# Antibody Fv design against an IS3/IS911 family transposase

The target is a bacterial IS3/IS911 family transposase protein.

Target sequence: MAKKLSTEEKMAIILEGLRREKSVSQICREHGISQAQYYKWRDRFLEGAKEGLENGKKSRVKQLEEKIEELQKVIGKQTIVIETLKKTVVHPGNGK

Starting Fv, numbered sequentially along each chain: VH: EVQLQQSGAELVRPGASVKLSCKASGYIFLLAWMHWVKQTPVHGLEWIGAILPFINQIVYNQKFKGKATLTADISSTTAYMELRSLTSEDSAVYFCISEDLLTYLDYWGQGTTLTVSS VL: DIVMTQSPSSLAVSAGEKVTLSCKSSQSLQFDDPKYSELAWYQQKPGLSPTLLIYWATKRASGVPDRFTGSGSGTDFTLTITSVQAEDLAVYYCKQYYDGITFGGGTKLEIK

Backbone model:
């Protein structure tokens, strides 16, 4: 079943995959998404972050950087994942 | 261009530890996994583990937990692998490998030969 | 661990011949799309480091000649070299990255 996922849910799924504690395939199975969707979202997320830093633009990029830094601190303490942040409204990466 | 420059050959005694280095350039160090692989004639290529600096994540092959310790220094774009309690079975060529999250391509360093001998 | 089995262990062919190298996994390396099978091929020339040839089972890495083709899905994978050149003398490894990372034992290709 294809369900509409929030930006926060997509971001949590991407970060879960980057941890490599589960395979991408297992993550896709658990969240009911395709591998194509996962890699499309991951590509968009990482390219958006790279572009945001290179251009030095706007509060959108700063918000994303702050959320990434906060997630890194949470990951460093324990296995807490971005699930607690999925209720926060976050725009997808800088849509070009 | 991607370049991984590994530290030079090591000759060490059993029981010692060694720390191998891998200096990276030509890509975004934070956005790539740095893997380490052991190569011997008997066992071929064996994955040891990897570190992703972006989220400070380290994963190990269970076989090498307790033997290998991976670290990275973001400011110098250098990854390290420490091997402890060395035996002759640790004699091998060790490679570092960058796996780029943006391109999906990986690149291998030139390898470091470790010889553990009495 | 997923066991990767390569065959043959070695072979010798004449330049210009077509070769087919086999790699089989003990478990499927595919979830929903064979295009994203998590299998890679590497070439290691004598005295050098391995280099990436193929990822996702079929996708040629940048700069890899067209004569190298990856195929297969599920548990059975093939690297085909359609017109072997002298410089293709190497050991070829497959690697799964579906669950953990394991390499095949390699296939040594010699040119007669």
């Amino acid at each position: 079943m294809a369900k509409k996922l929030s930006t926060e849910e997509k971001m949590a799924i991407i970060l879960e995959g980057l941890r490599r504690e589960k395979s991408v395939s297992q993550i896709c199975r658990e969240h009911g998404i395709s591998q194509a969707q996962y890699y499309k979202w991951r590509d968009r997320f990482l390219e958006g972050a790279k572009e945001g830093l290179e251009n030095g633009k706007k509060s959108r990029v700063k918000q994303l950087e702050e959320k990434i830094e906060e997630l890194q601190k949470v990951i460093g303490k324990q296995t807490i994942v971005i699930e607690t942040l999925k209720k926060t409204v976050v725009h997808p990466g800088n849509g070009k | 261009e991607v370049q991984l420059q590994q530290s030079g050959a090591e000759l060490v005694r059993p029981g010692a530890s060694v720390k191998l280095s891998c200096k990276a350039s030509g890509y975004i160090f934070l956005l790539a996994w740095m893997h380490w692989v052991k190569q011997t004639p008997v066992h071929g290529l064996e994955w040891i583990g990897a570190i992703l600096p972006f989220i400070n994540q380290i994963v190990y092959n269970q076989k090498f937990k307790g033997k290998a310790t991976l670290t990275a220094d973001i400011s110098s774009t250098t990854a390290y692998m420490e091997l402890r309690s060395l035996t002759s079975e640790d004699s091998a060529v060790y490679f570092c490998i960058s796996e780029d999250l943006l391109t999906y391509l990986d690149y291998w360093g030139q390898g470091t030969t470790l010889t553990v001998s009495s | 661990d997923i066991v990767m089995t390569q065959s043959p262990s070695s072979l010798a062919v004449s330049a210009g011949e077509k070769v087919t190298l086999s790699c089989k996994s003990s478990q499927s390396l595919q979830f929903d799309d064979p295009k994203y099978s998590e299998l890679a091929w590497y070439q290691q020339k004598p005295g050098l480091s391995p280099t990436l040839l193929i990822y996702w089972a079929t996708k040629r890495a940048s700069g890899v000649p067209d004569r190298f083709t990856g195929s297969g899905s599920g548990t059975d994978f093939t690297l085909t070299i359609t017109s072997v050149q002298a410089e293709d003398l190497a050991v070829y490894y497959c690697k799964q990255y579906y669950d953990g990372i394991t390499f095949g034992g390699g296939t040594k290709l010699e040119i007669k």

All structures and binding effects described here are computed predictions, not measurements.

Trial 1. Binding is evaluated for heavy Gln57Asp, which is predicted to hurt it. In CDR-H2, the glutamine hydrogen bonds to target Glu21 and the backbone of target Arg19. Aspartate still rests against Arg19 and gains a salt bridge to target Lys77, but both hydrogen bonds go, as does one from heavy His35 to target Arg20. A shorter, negative side chain probably suits the neighborhood of Glu21 poorly.

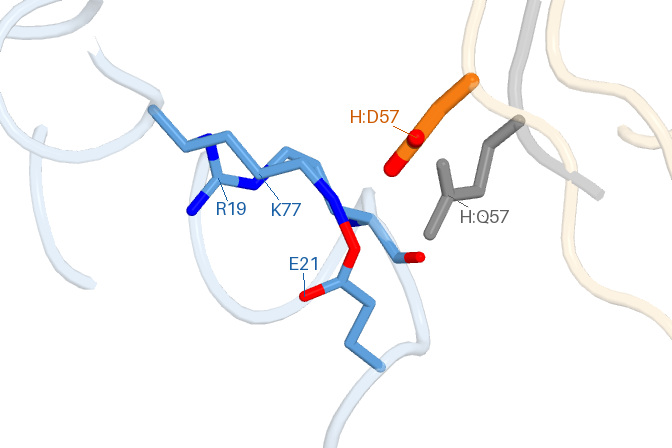
Heavy Gln57Asp, with the old side chain gray, the new one orange, and target Arg19, Glu21 and Lys77 blue. In every panel, a dashed line is a polar contact in that particular model; the text goes by what most predictions agree on, which may be fewer bonds.

Trial 2. Heavy Leu101Phe versus the working design, still the starting Fv: much weaker predicted binding. This CDR-H3 leucine lies against target Leu18 and Leu46, and its backbone hydrogen bonds to target Arg42. The variant cannot be placed reliably on the target, so crowding by the larger ring is only a possible explanation.

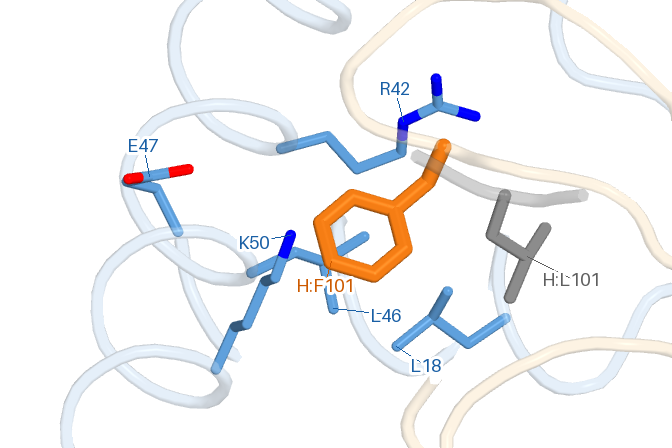
Heavy Leu101Phe with target Leu18, Arg42, Leu46, Glu47 and Lys50.

Trial 3. The expectation is that light Tyr98Leu strengthens binding. The CDR-L3 tyrosine rests on target Ser25, whereas leucine only grazes target Ser23 and Ser25. Elsewhere, heavy Leu101 gains packing against target Arg42, and heavy His35 loses its bond to target Arg20. The local contacts do not explain the gain, though a smaller side chain may let the interface settle differently. The mutation enters the working design.

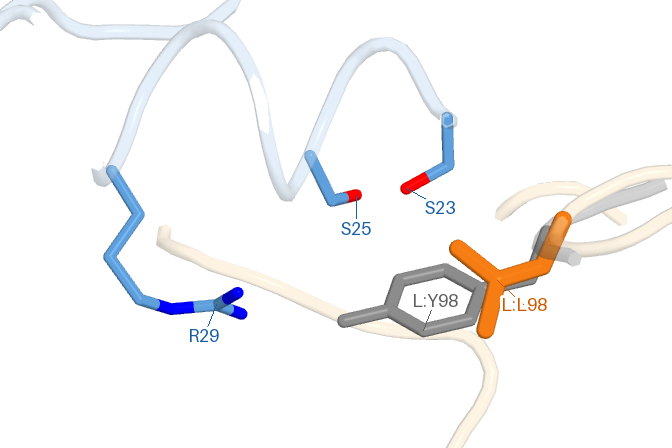
Light Tyr98Leu with target Ser23, Ser25 and Arg29.

Trial 4. After heavy Glu99Asp and light Asp32Leu/Asp33Gln/Glu38Gln, predicted affinity is far lower. In the working design, heavy Glu99 in CDR-H3 forms a salt bridge with target Arg20, and light Asp32 in CDR-L1 hydrogen bonds to the backbone of target Gln35. The other two positions make only faint contact. Shortening one acid and removing three could disturb both sites, but there is no dependable structure to show which change matters.

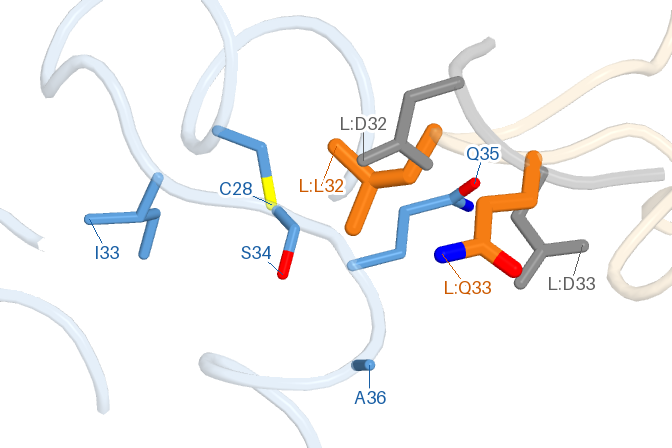
Light Asp32Leu/Asp33Gln with target Ser34, Gln35 and Ala36.

Trial 5. Heavy Glu99Trp/Leu102Phe is predicted to leave the Fv binding much less tightly. Tryptophan cannot reproduce the salt bridge to target Arg20, and phenylalanine adds bulk where heavy Leu102 meets target Leu46, Glu47 and Lys50. No trustworthy complex emerges, so either CDR-H3 mutation, or both, could be responsible.

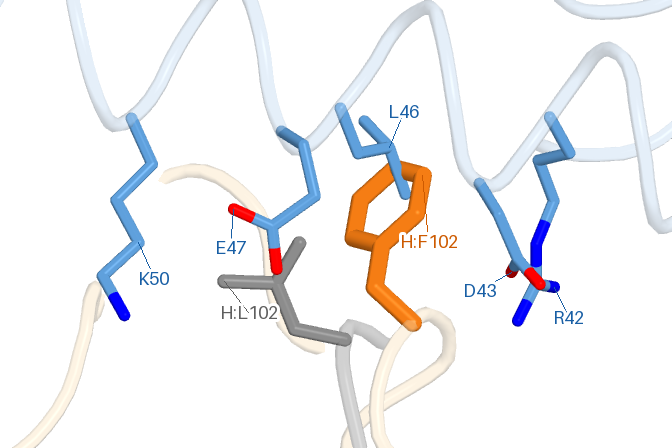
Heavy Leu102Phe with target Arg42, Asp43, Leu46, Glu47 and Lys50.

Trial 6. Given heavy Phe54Ile/Leu101Asn/Leu102Asn and light Phe31Pro, the variant is expected to fall far short of the working design in binding. The three original heavy residues together cover target Leu18, Phe45 and Leu46, while light Phe31 lies against target Ser25, Cys28, Arg29 and Gln35. Asparagine is a poor match for a hydrophobic patch, and proline may distort CDR-L1, but the variant's position on the target is too uncertain to confirm either idea.

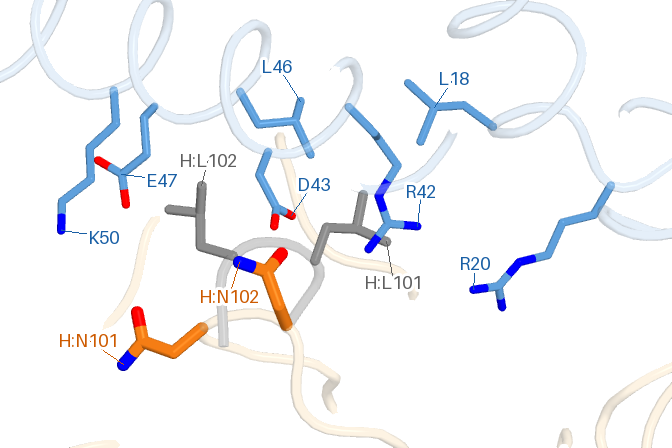
Heavy Leu101Asn/Leu102Asn with target Leu18, Arg42, Leu46, Glu47 and Lys50.

Trial 7. Binding is modelled for heavy Phe54Leu, which neither helps nor hurts appreciably. The CDR-H2 ring sits against target Leu18 and Phe45, while leucine just brushes target Leu18 and Leu46. The ring's packing therefore seems dispensable in this design, at least with leucine in its place. The working design keeps phenylalanine.

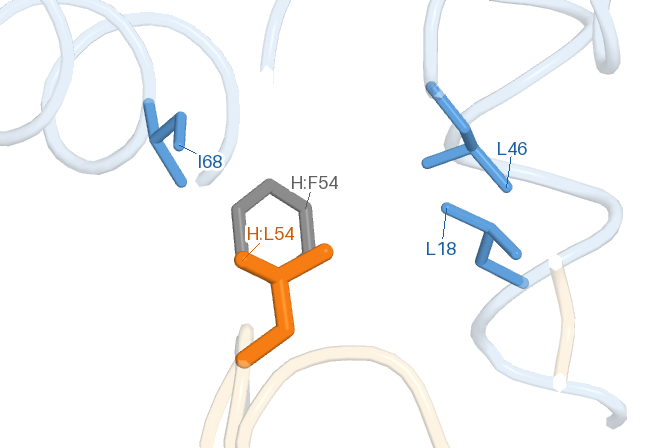
Heavy Phe54Leu with target Leu18, Leu46 and Ile68.

Trial 8. Light Leu98Asp versus the working design: roughly equivalent predicted binding. Aspartate replaces leucine's glancing contacts with a hydrogen bond to target Ser25, while heavy Leu102 loses its packing against target Lys50. These effects may cancel, or this spot beside two serines may simply accept either chemistry. Leucine stays.

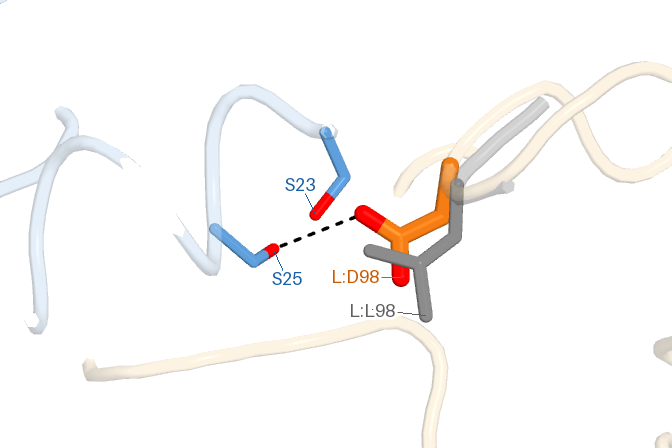
Light Leu98Asp with target Ser23 and Ser25.

Trial 9. The prediction is that heavy Trp33Tyr with light Gln30Asn strengthens binding. In CDR-H1, tyrosine preserves the ring's contact with target Arg20 and adds a hydrogen bond to the backbone of target Leu18. Light Asn30 skims target Ser25 and Gln35, where glutamine has no lasting contact, and the backbones of light Phe31, Asp32 and Asp33 gain hydrogen bonds to Gln35. Heavy Leu101 gives up packing against target Arg42. Either mutation could account for the improvement, and both enter the working design.

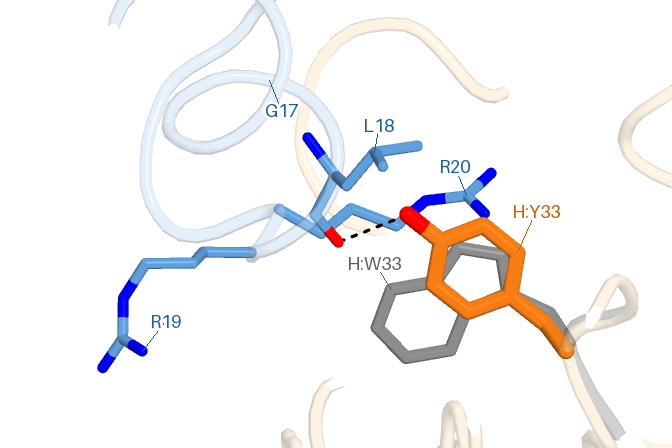
Heavy Trp33Tyr with target Gly17, Leu18, Arg19 and Arg20.

Trial 10. After light Phe31Val/Asp33His/Trp56Leu/Leu98Ser, computed affinity is much lower. Light Val31 retains only traces of the ring's broad contact, and light positions 32 and 33 lose the bonds from their backbones to target Gln35. In CDR-L2, light Leu56 lacks the tryptophan's contact with target Tyr39, while light Ser98 hardly reaches target Ser23. Lost aromatic packing is a plausible cause, although the effects cannot be separated.

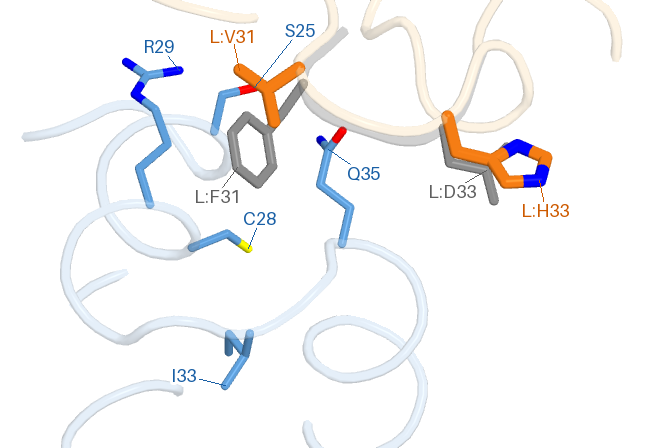
Light Phe31Val/Asp33His with target Ser25, Cys28, Arg29 and Gln35.

Trial 11. Light Tyr36His/Tyr97Phe is expected to leave the Fv binding less tightly. In CDR-L1, histidine keeps the backbone hydrogen bond to target Gln35 and the packing against target Gln35 and Tyr39, but loses target Ala36. In CDR-L3, removing the hydroxyl ends a marginal contact with target Arg20, which also loses packing from heavy Val59. These small losses may add up, with neither mutation clearly to blame.

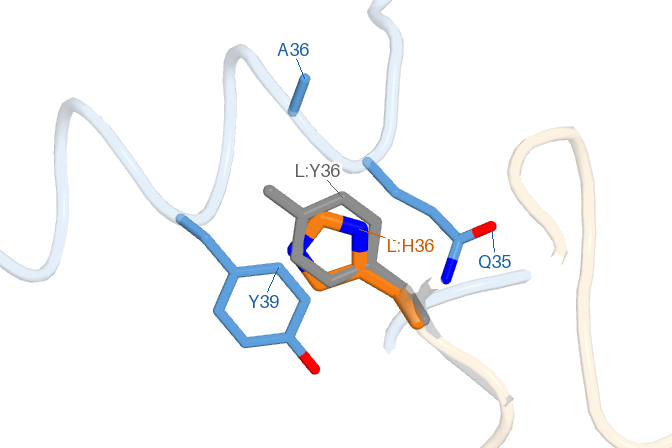
Light Tyr36His with target Gln35, Ala36 and Tyr39.

Trial 12. Given light Asp99Glu, the variant is expected to bind about as well as the working design. Neither acid at this CDR-L3 position touches the target consistently, and the charge is unchanged. Heavy Val59 again loses its packing against target Arg20, suggesting that this contact alone matters little. The mutation is not adopted here.

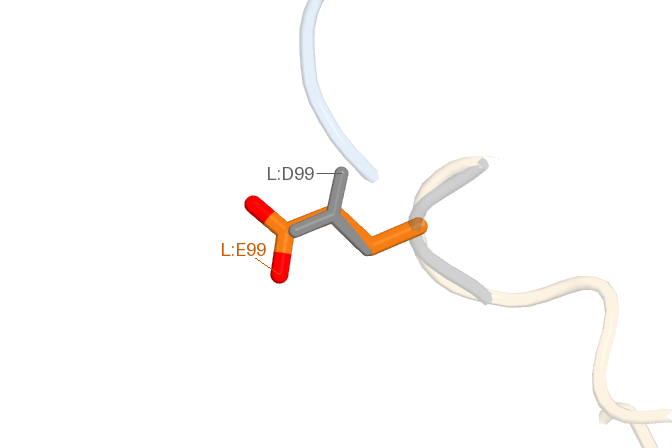
Light Asp99Glu, with no target residue near enough to be drawn.

Trial 13. Binding is computed for heavy Gln57Arg, which hurts it badly. Arginine keeps the hydrogen bond to the backbone of target Arg19 and forms a salt bridge with target Glu21, but brings its positive charge close to that of Arg19. Heavy Leu52 and Leu101 also lose their packing against target Leu18. Repulsion and loosened packing may outweigh the salt bridge. Together with trial 1, this suggests that neutral glutamine suits these oppositely charged neighbors better than either charge does.

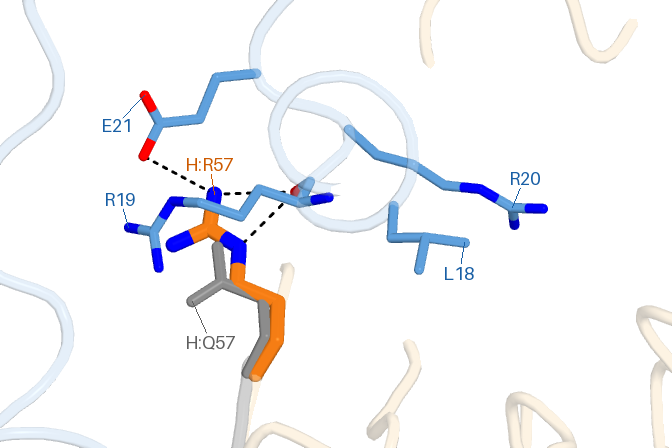
Heavy Gln57Arg with target Leu18, Arg19, Arg20 and Glu21.

Trial 14. Light Tyr36Ser versus the working design: far weaker modelled binding. Tyrosine spans target Gln35, Ala36 and Tyr39, whereas serine holds no stable contact, not even the backbone hydrogen bond. Light Phe31 also loses its backbone bond to Gln35, and heavy Tyr104 its packing against target Arg42. Since this is a single mutation, the ring appears to both cover the target helix and steady nearby contacts.

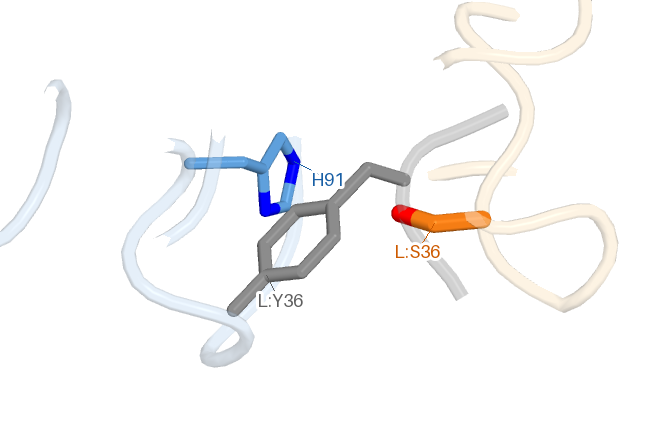
Light Tyr36Ser with target His91.

Trial 15. The expectation is that heavy Tyr33Ser with light Ile101Leu greatly weakens binding. Serine loses the hydrogen bond to the backbone of target Leu18 and most of the contact with target Arg20, and heavy Leu101 no longer packs against Leu18. Light position 101, in CDR-L3, only grazes Arg20 with either side chain. The missing ring is thus the likelier cause, though it is not tested alone.

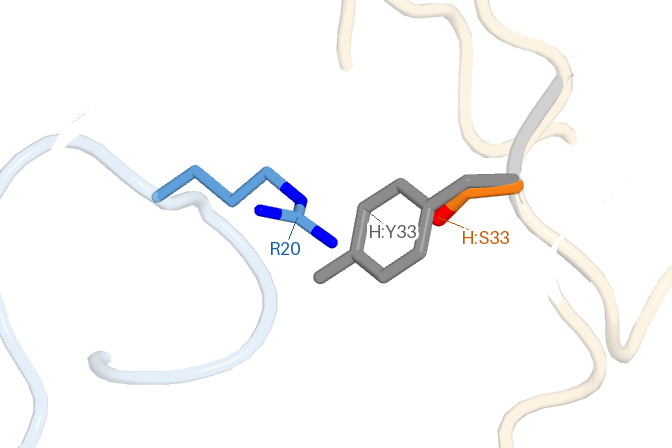
Heavy Tyr33Ser with target Arg20.

Trial 16. After heavy Leu31Phe/Phe54Val, predicted affinity is lower. In CDR-H1, heavy position 31 exchanges contact with target Lys50 for target Leu46, Ala49 and Leu53. Heavy Val54 gives up the ring's packing against target Leu18, Phe45 and Ala49 and merely brushes target Leu71. Leucine is tolerated there in trial 7, so valine may be too short, or the new ring at position 31 may carry its own cost.

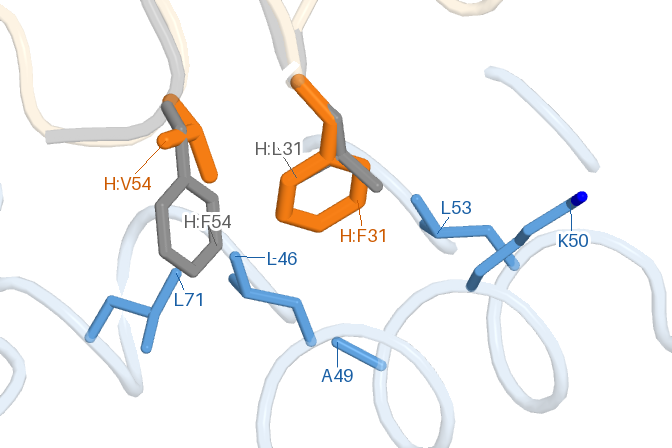
Heavy Leu31Phe/Phe54Val with target Leu46, Ala49, Lys50, Leu53 and Leu71.

Trial 17. Heavy Phe54Ile with light Asn30Gly/Phe31Thr/Tyr36His is predicted to leave the Fv binding far less tightly. The Fv shifts on the target, and neither heavy Ile54 nor light Gly30 holds a contact. Light Thr31 hydrogen bonds to target Gln35 but lacks the ring's packing, and light Asp32 loses its bonds to Gln35. Light His36 preserves the tyrosine's contacts. Removing both phenylalanines may drive the shift, with glycine perhaps loosening CDR-L1 as well.

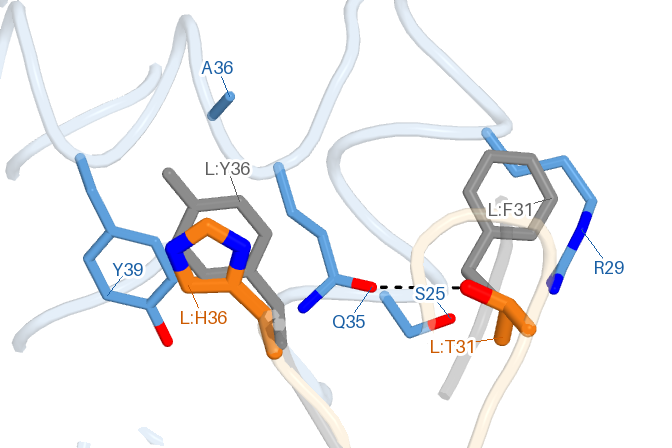
Light Phe31Thr/Tyr36His with target Ser25, Arg29, Gln35, Ala36 and Tyr39.

Trial 18. Given light Phe31Tyr/Glu38Trp/Leu98Asp/Asp99Glu, the variant is expected to surpass the working design in binding. Light Tyr31 keeps all the phenylalanine's contacts. Light Trp38, in CDR-L1, hydrogen bonds to target Tyr39 as glutamate does, and adds packing against target Val24, Ser25, Gln35 and Tyr39. Heavy Leu31 also gains contact with target Leu53. Light Asp98 and Glu99 touch the target only faintly and are each about neutral in trials 8 and 12. Tryptophan's broad surface is therefore the likeliest contributor, although no variant isolates it. All four mutations are kept.

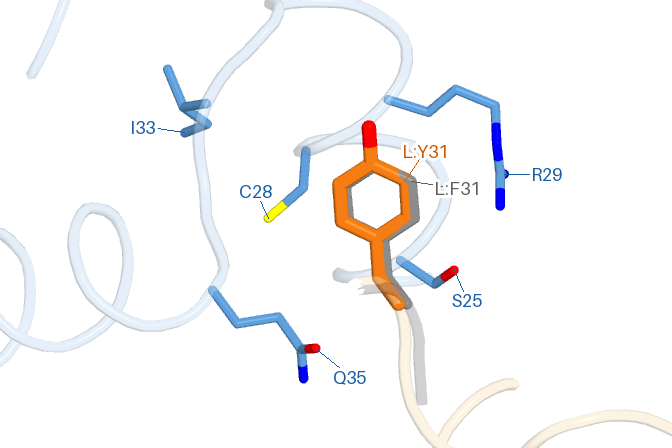
Light Phe31Tyr with target Ser25, Cys28, Arg29, Ile33 and Gln35.

The best design overall comes from trial 18 and is predicted to bind far better than the starting Fv, with a confidently modelled interface. Relative to the start, it carries heavy Trp33Tyr and light Gln30Asn/Phe31Tyr/Glu38Trp/Tyr98Asp/Asp99Glu.

Final Fv: VH: EVQLQQSGAELVRPGASVKLSCKASGYIFLLAYMHWVKQTPVHGLEWIGAILPFINQIVYNQKFKGKATLTADISSTTAYMELRSLTSEDSAVYFCISEDLLTYLDYWGQGTTLTVSS VL: DIVMTQSPSSLAVSAGEKVTLSCKSSQSLNYDDPKYSWLAWYQQKPGLSPTLLIYWATKRASGVPDRFTGSGSGTDFTLTITSVQAEDLAVYYCKQYDEGITFGGGTKLEIK

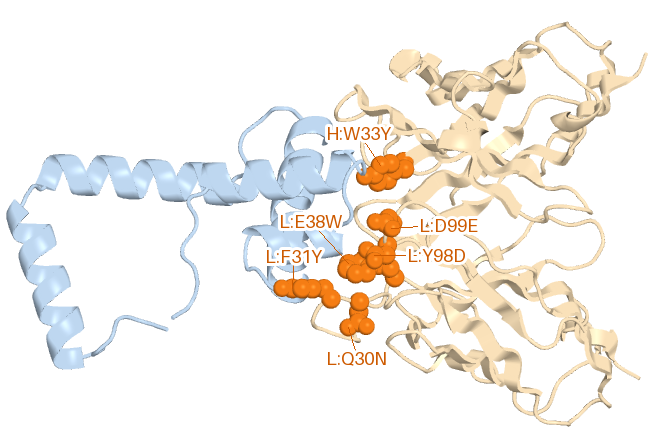
The whole final complex, with the target pale blue, the binder pale orange and side chains that differ from the start as orange spheres.

Around target Leu18 to Glu21, the predictions favor specific polar partners: a tyrosine at heavy 33 that both packs and hydrogen bonds, a neutral glutamine at heavy 57, and a glutamate at heavy 99 to pair with target Arg20. For the hydrophobic patch at target Leu18, Phe45 and Leu46, they favor leucines at heavy 101 and 102, with phenylalanine or leucine at heavy 54. The evidence for heavy 33, 99 and 102 comes only from combined mutations.

Around target Ser25, Gln35 and Tyr39, they favor an aromatic light chain surface, with the CDR-L1 backbone hydrogen bonding to Gln35. Light Tyr36 has the most direct support, while combined mutations point to phenylalanine or tyrosine at light 31 and tryptophans at light 38 and 56. The edge is more permissive, accepting leucine or aspartate in place of tyrosine at light 98 and either acid at light 99. The predictions argue against a charge at heavy 57, a bulky ring at heavy 101, and small side chains in place of the rings at heavy 33, light 31 and light 36.